The starting design was a 65-residue helical minibinder directed at a bacterial colicin D immunity protein domain-containing protein.

Target sequence: MNPKEKILYLLREYEAGNYETEDFCNEYTQIFNIELDYDSLSEAEYESLEELSNFTARFSPFEEDLKIINVYYDEKQVREKTRELIKKLNISFKK

Starting design: QISAKKARKIIRDAVLSGKIKISEEELAEKVSEEEGIEFEDAKSLLKKPIPSSILNIKFKVYINQ

Co-folded model of the target and the binder:
């Protein structure tokens, strides 16, 4: 799969409950920052995927991290931002 | 002017190729200023074990210059 197809796969599996949030965040951040060809994206696609990457990059499962103001995000915030992205980009999953 | 998408690609390519280097200390100072957080909290964020998370922070710093 090319990097854009990997992202669509991750979004589908995470929304379906088939990924732990930490694993989703690690893989999404890696693909977006390292593998993704930004020239393959429209401006709207880039903006939405980049916005989510700022959440996945700062995810923490630890309450002590989450107490630090404006630094980390929890699972609820990551899931909400992911759903927002799917809606913004009008992504339809085949089932 | 250059789009955010193209600026991100240029910065990523330069960082990954080793053409742009910033010390962790200088980066933490810029993150502290940009995010409005304490310097020690910025240092903690930069040590996060998630792969490539530091690239998101570097992009934010460089895009705002």
């Amino acid at each position: 799969m090319n990097p854009k197809e990997k992202i669509l796969y991750l979004l589908r599996e995470y929304e379906a409950g088939n990924y732990e949030t930490e694993d989703f965040c690690n893989e999404y951040t890696q693909i977006f920052n390292i593998e993704l060809d930004y020239d393959s994206l429209s401006e709207a696609e880039y903006e939405s995927l980049e916005e989510l990457s700022n959440f996945t990059a700062r995810f923490s499962p630890f309450e002590e991290d989450l107490k630090i103001i404006n630094v980390y995000y929890d699972e609820k915030q990551v899931r909400e931002k992911t759903r927002e992205l799917i809606k913004k980009l009008n992504i339809s999953f085949k089932k | 002017q250059i789009s955010a998408k193209k600026a991100r690609k240029i910065i990523r390519d330069a960082v990954l190729s080793g053409k742009i280097k910033i010390s962790e200390e200088e980066l933490a100072e810029k993150v502290s200023e940009e995010e409005g957080i304490e310097f020690e909290d910025a240092k903690s964020l930069l040590k996060k074990p998630i792969p490539s998370s530091i690239l998101n922070i570097k992009f934010k710093v460089y895009i705002n210059q």

All structures and binding effects described here were computed, and none was measured.

Binder helix 1 lay against an acidic and aromatic patch of the target, with K5, R8, K9 and R12 reaching toward target Y38, D39, E43, Y46 and E50. Helix 3 rested on target R58 and the loop carrying I68, V71 and Y72. Helix 4 met the target's helical surface around N33, S53 and A57.

## Mutant 1: position 5

The first change was K to L at position 5, in helix 1. The lysine had packed against target Y38, L41, E43 and Y46, with a hydrogen bond to the L41 backbone and a salt bridge to E43. Predicted binding was much weaker than for the starting design, and the mutant could not be placed reliably. Leucine has no charged amine, so the loss of the polar contacts was a likely cause.

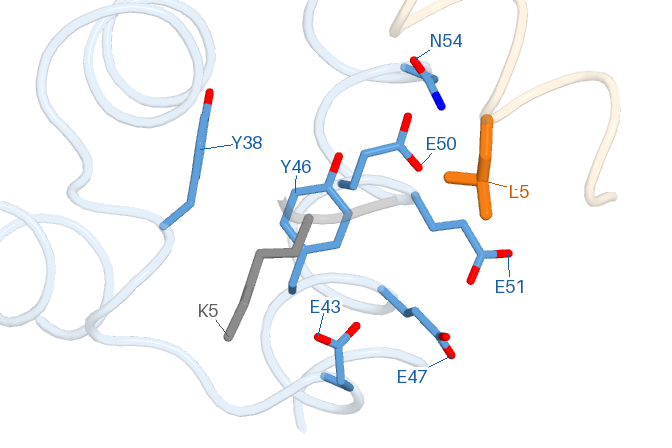
K to L at position 5, overlaid on the earlier pose, with the old side chain in gray, the new one in orange and target residues including Y38, E43 and Y46 in blue. Throughout, dashed lines are the polar contacts of just the one model drawn; a bond that most other predictions lack is treated as absent in the text.

## Mutant 2: position 5

The change K to V at position 5 replaced the same lysine beside target L41 and E43. This mutant came out far behind the starting design in the prediction. Its placement was also uncertain, but the two results suggested that a hydrophobic side chain could not substitute for lysine's reach and charge.

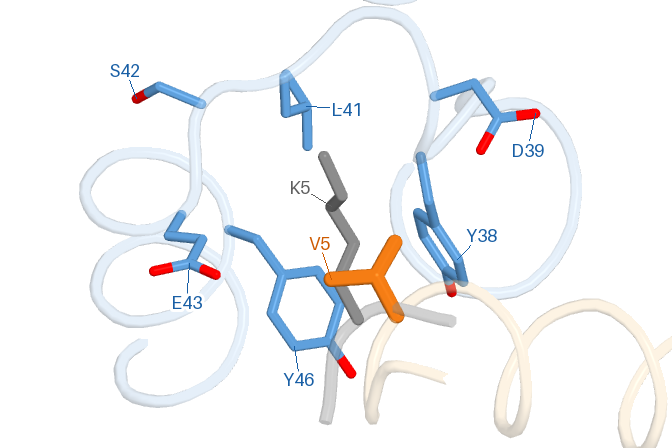
K to V at position 5, with target Y38, L41, E43 and Y46.

## Mutant 3: position 45

In helix 3, L to H at position 45 replaced a leucine nestled against target R58, V71 and Y72. The modelled interaction got weaker. Histidine kept those neighbors and added a hydrogen bond to Y72, which apparently did not make up for a more polar group against largely nonpolar surfaces.

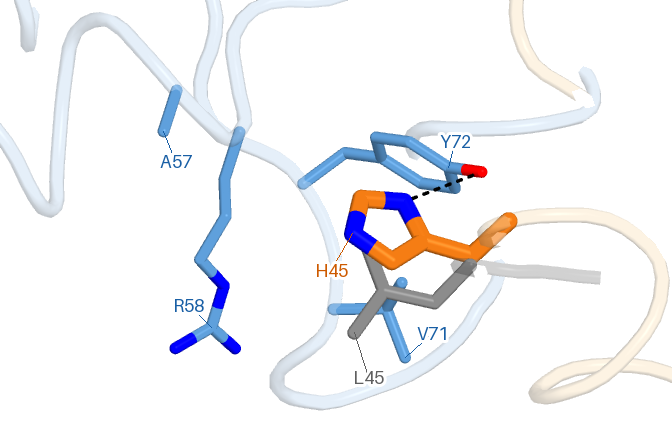
L to H at position 45, with target A57, R58, V71 and Y72.

## Mutant 4: position 59

The next change, F to H at position 59, altered a helix 4 residue that only grazed target N33. The mutant underperformed the starting design in silico. No dependable bound arrangement emerged, and the faint original contact did little to explain the loss.

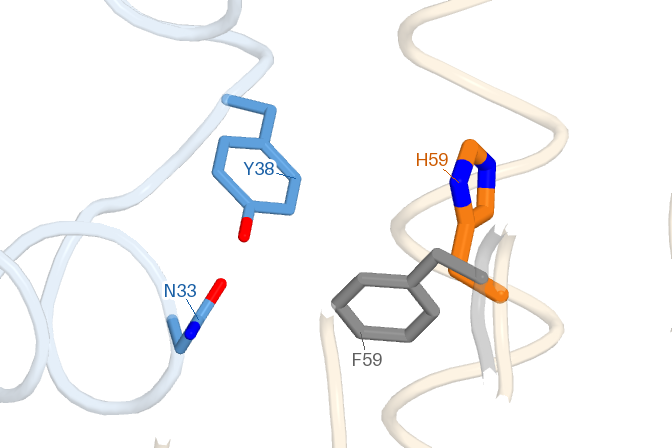
F to H at position 59, with target N33 and Y38.

## Mutant 5: position 58

This mutant carried K to M at position 58, where the helix 4 lysine had no lasting contact with the target. Predicted binding was much stronger, and the mutant replaced the start as the working design. Methionine also stayed clear of the target, although binder N56 gained a hydrogen bond to the backbone of target S53. The benefit was probably indirect, perhaps through better packing or positioning of helix 4.

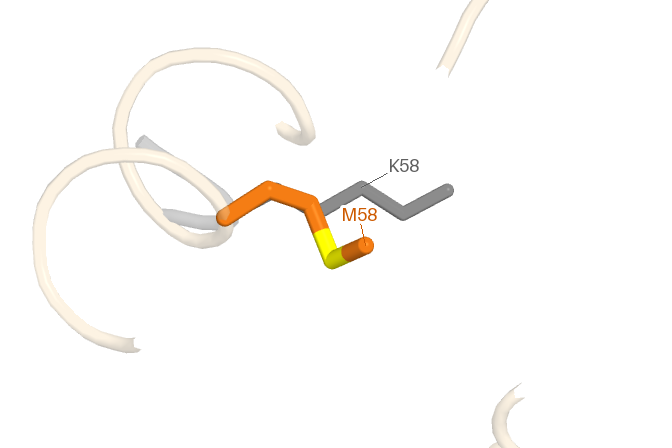
K to M at position 58, with no target residue near enough to be drawn.

## Mutant 6: position 53

Also in helix 4, S to A at position 53 replaced a serine that rested on target A57. Predicted binding was essentially unchanged, and the working design kept its serine. Alanine made the same contact, suggesting that the hydroxyl contributed little in this design.

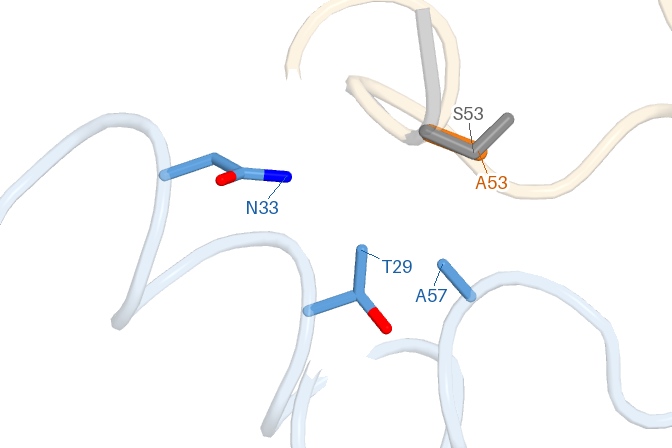
S to A at position 53, with target T29, N33 and A57.

## Mutant 7: position 56

The change N to K at position 56 removed a helix 4 asparagine that hydrogen-bonded to target N33, S53 and N54 and lay against A57. It was predicted to diminish binding sharply. The mutant had no trustworthy pose. An amide can both donate and accept hydrogen bonds, and the longer lysine, which only donates, probably could not sustain that network.

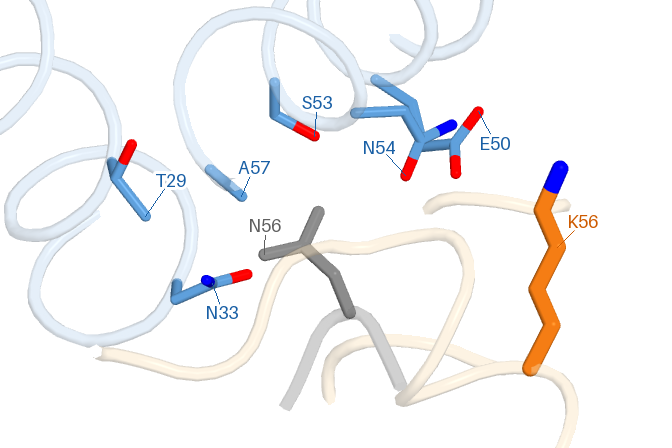
N to K at position 56, overlaid on the earlier pose, with target N33, S53, N54 and A57.

## Mutant 8: position 53

With S to Y at position 53, an aromatic ring replaced the serine next to target A57. The mutant fell far behind the working design in the prediction. Tyrosine still touched A57, while binder S52 gained packing against target N33 and binder R12 lost its hydrogen bond to that residue's backbone. The ring's bulk may have shifted the neighboring interface.

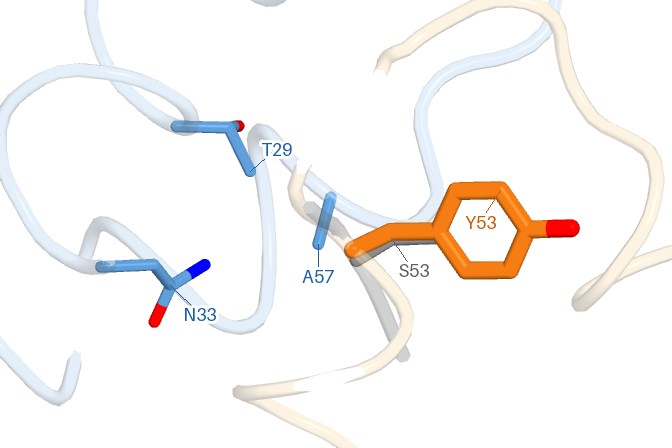
S to Y at position 53, with target T29, N33 and A57.

## Mutant 9: position 62

Toward the end of helix 4, Y to L at position 62 replaced a tyrosine with no persistent target contact. The mutant outperformed the working design in silico, so L62 was carried forward with M58.

Leucine did not engage the target either. Elsewhere, binder R8 and R12 gained hydrogen bonds to target Y38, and binder S52 gained packing against target T29 while losing a backbone hydrogen bond to N33. Binder L16 and I50 lost contact with target I34 and T29, respectively. A small reseating that favored the arginines could account for the gain.

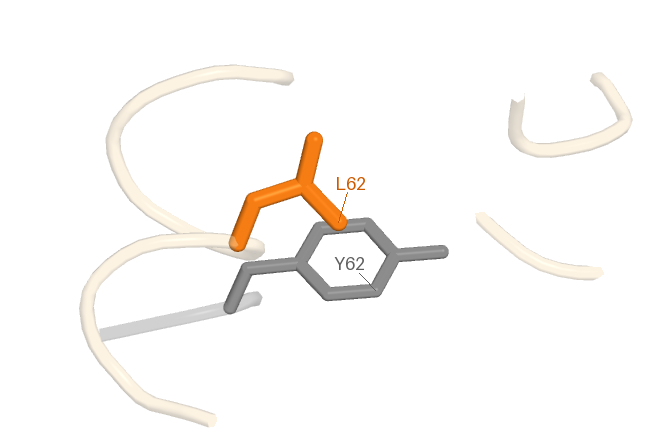
Y to L at position 62, with no target residue close enough to show.

## Mutant 10: position 59

The change F to S at position 59 removed a ring that by now packed against target N33. Predicted binding was weaker than for the new working design. Serine made no stable target contact, and although binder L55 picked up target N33, binder R8 lost contacts with target F32 and Y38, and binder R12 with the N33 backbone. Together with the histidine result, this suggested a preference for a large nonpolar side chain.

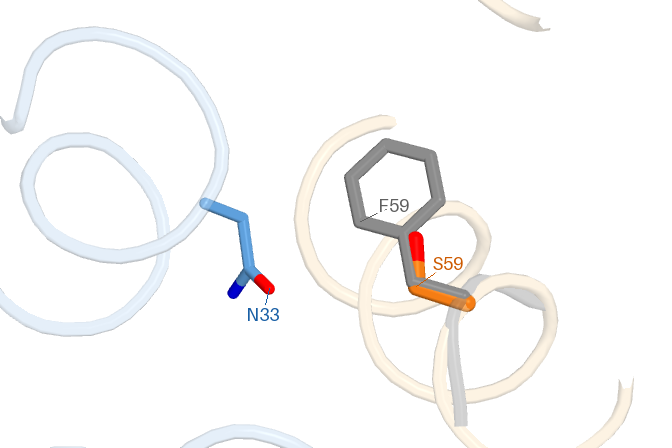
F to S at position 59, with target N33.

## Mutant 11: position 56

Here N to L at position 56 replaced the asparagine, which in the working design hydrogen-bonded to target N33 and S53 and packed against N33 and A57. The modelled interaction became much weaker. Leucine retained only the packing against N33, and binder S53 lost its hold on target A57. Despite new polar contacts from binder K5 and S44, a side chain of similar size seemed insufficient without the amide.

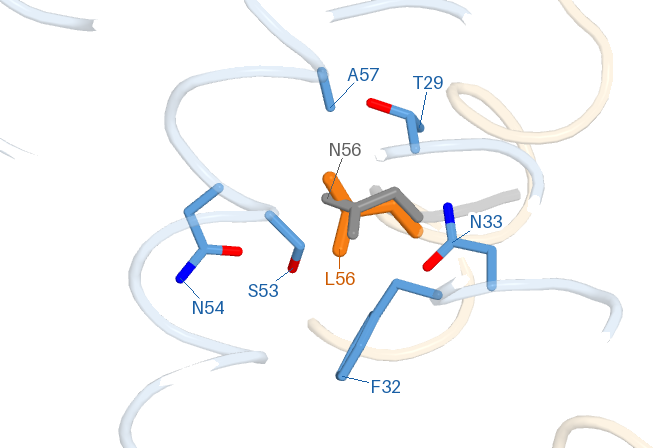
N to L at position 56, with target N33, S53, N54 and A57.

## Mutant 12: position 41

In helix 3, D to Y at position 41 replaced an aspartate lying against target I68. The mutant underperformed by a wide margin in silico and could not be positioned with confidence. Tyrosine may have crowded the target loop or disturbed the binder's own helix, but the contacts did not settle the cause.

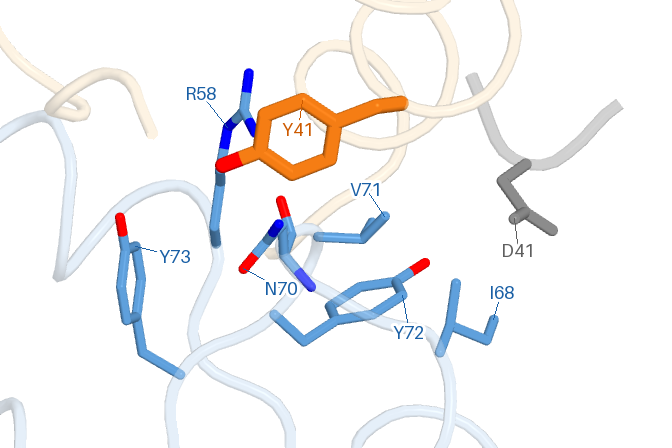
D to Y at position 41, overlaid on the earlier pose, with target I68, N70, V71 and Y72.

## Mutant 13: position 53

Before the change of S to E at position 53, the serine touched target A57 and hydrogen-bonded to its backbone. Predicted binding was far weaker with glutamate. The new residue packed against target T29 and A57 without that bond, binder R8 and R12 lost their hydrogen bonds to target Y38, and binder K60 approached the similarly charged target R58. Taken with alanine and tyrosine, this pointed to a site best suited to small side chains.

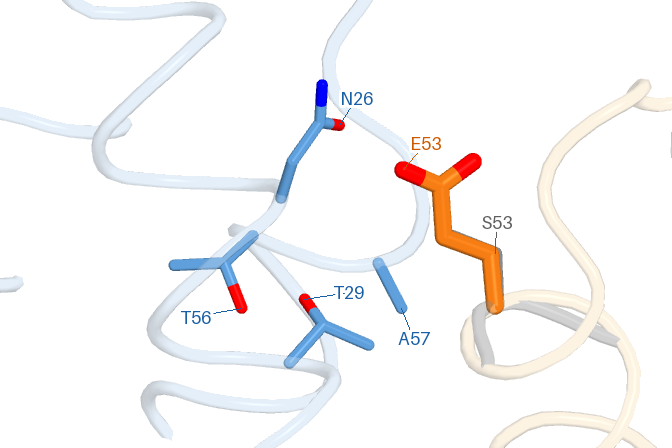
S to E at position 53, with target N26, T29, T56 and A57.

## Mutant 14: position 44

The change S to E at position 44 affected a helix 3 serine in glancing contact with target Y72. It was predicted to diminish binding greatly. Glutamate also only brushed Y72, so the local contacts offered no explanation. Binder R12 lost hydrogen bonds to target I34 and Y38, and binder S52 left target Q30, hinting at a wider shift.

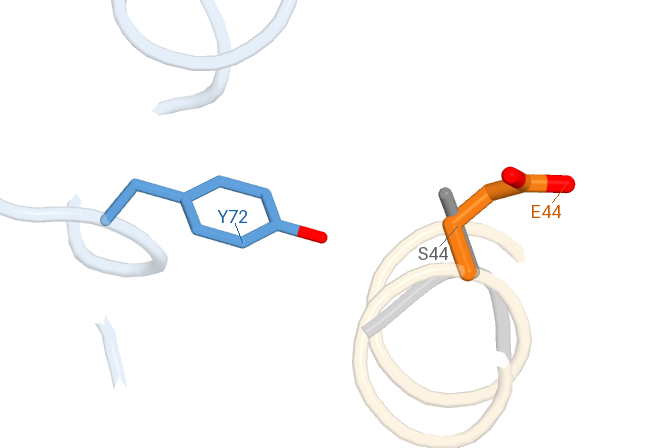
S to E at position 44, with target Y72.

## Mutant 15: position 56

The change N to K at position 56 recurred, now alongside L62, again removing the asparagine bonded to target N33 and S53. The mutant came out far behind in the prediction, once more without a reliable placement. The repeat supported the inference that this site depended on the amide's hydrogen bonds.

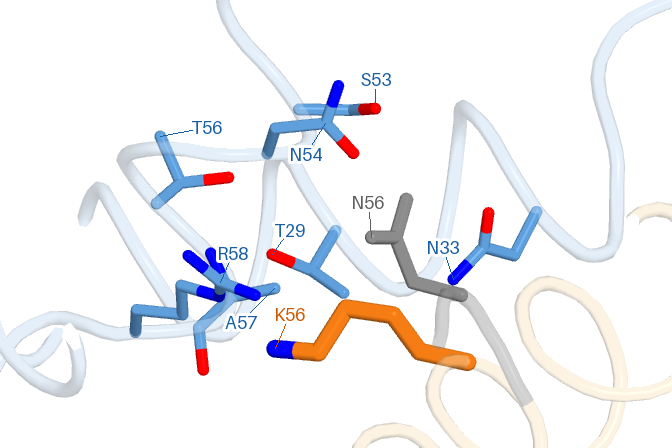
N to K at position 56, with target N33, S53, N54 and A57.

## Mutant 16: position 9

In helix 1, K to Y at position 9 replaced a lysine that formed a salt bridge with target D39. The modelled interaction weakened markedly. Tyrosine hydrogen-bonded to target D37 and packed against D37, Y38 and D39, while binder R8 lost its bond to target Y38 and binder F59 left target N33. The broader contact apparently counted for less than a complementary charge beside this acidic stretch.

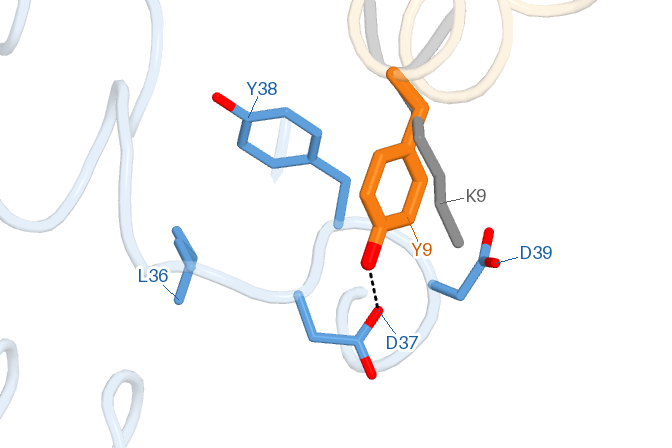
K to Y at position 9, with target L36, D37, Y38 and D39.

## Mutant 17: position 8

This mutant carried R to K at position 8, in helix 1. The arginine had packed against target F32, Y38 and Y46, hydrogen-bonded to N33 and Y38, and formed a salt bridge with E50. Predicted binding was much weaker. Lysine kept the N33 bond and the packing against both tyrosines but lost the rest. Charge alone seemed inadequate, probably because arginine's longer, flat-ended side chain could engage several partners at once.

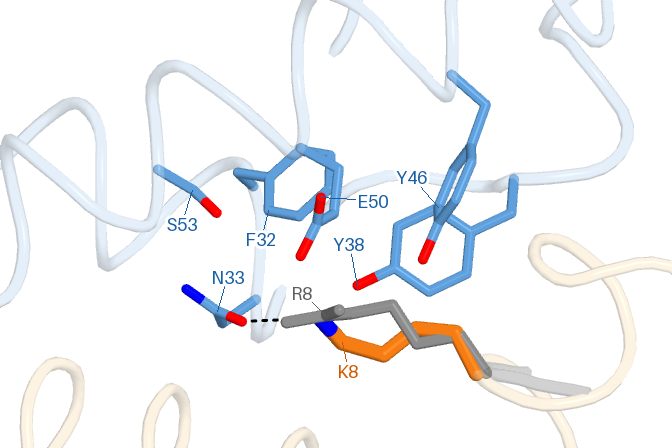
R to K at position 8, with target F32, N33, Y38, Y46 and E50.

## Mutant 18: position 45

The change L to G at position 45 removed the side chain seated against target R58, V71 and Y72. In silico, the mutant heavily underperformed the working design. Glycine kept only a marginal contact with Y72, and binder R12 lost hydrogen bonds to target N33 and Y38. Loss of nonpolar packing was the likely cause, consistent with the milder setback from histidine, and glycine may also have loosened helix 3.

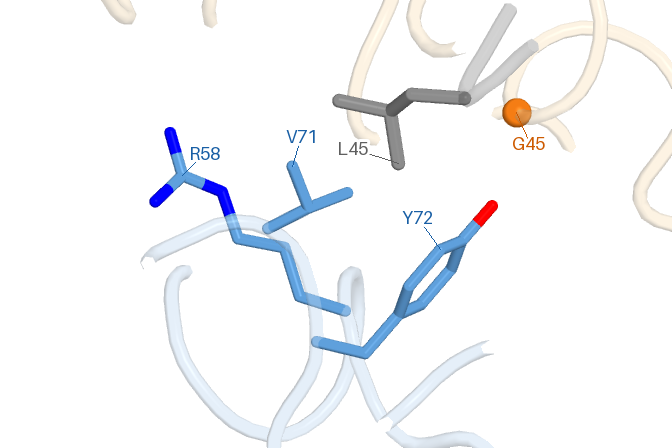
L to G at position 45, with target R58, V71 and Y72.

## The final design and what the predictions favor

The best design was mutant 9, which combined K to M at position 58 with Y to L at position 62. Its predicted binding was much stronger than that of the start, and its interface was modelled with confidence.

Final design: QISAKKARKIIRDAVLSGKIKISEEELAEKVSEEEGIEFEDAKSLLKKPIPSSILNIMFKVLINQ

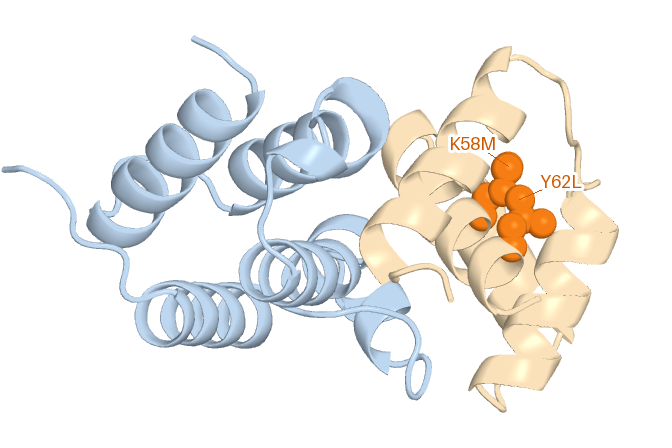
The final complex, with the target in pale blue, the binder in pale orange and the side chains that differ from the start as orange spheres.

Against this target, the predictions favor positive side chains on binder helix 1 facing the acidic and aromatic patch. These are lysine at position 5 near target L41 and E43, arginine at position 8 spanning target N33, Y38 and E50, and lysine at position 9 paired with target D39. Binder R12 also contacted this patch but was never varied. On helix 4, they favor asparagine at position 56 to hydrogen-bond with target N33 and S53, a small residue at position 53 against target A57, and phenylalanine at position 59. On helix 3, they favor a nonpolar leucine at position 45 against target R58, V71 and Y72.

The predictions argue against removing the helix 1 charges, exchanging binder R8 for lysine, giving up the amide at position 56, placing a large residue at position 53, or making positions 45 and 59 smaller or more polar. Tyrosine at position 41 and glutamate at position 44 are also disfavored. Away from direct contact, they favor methionine at position 58 and leucine at position 62, which may help by supporting the helix that presents the contacting residues.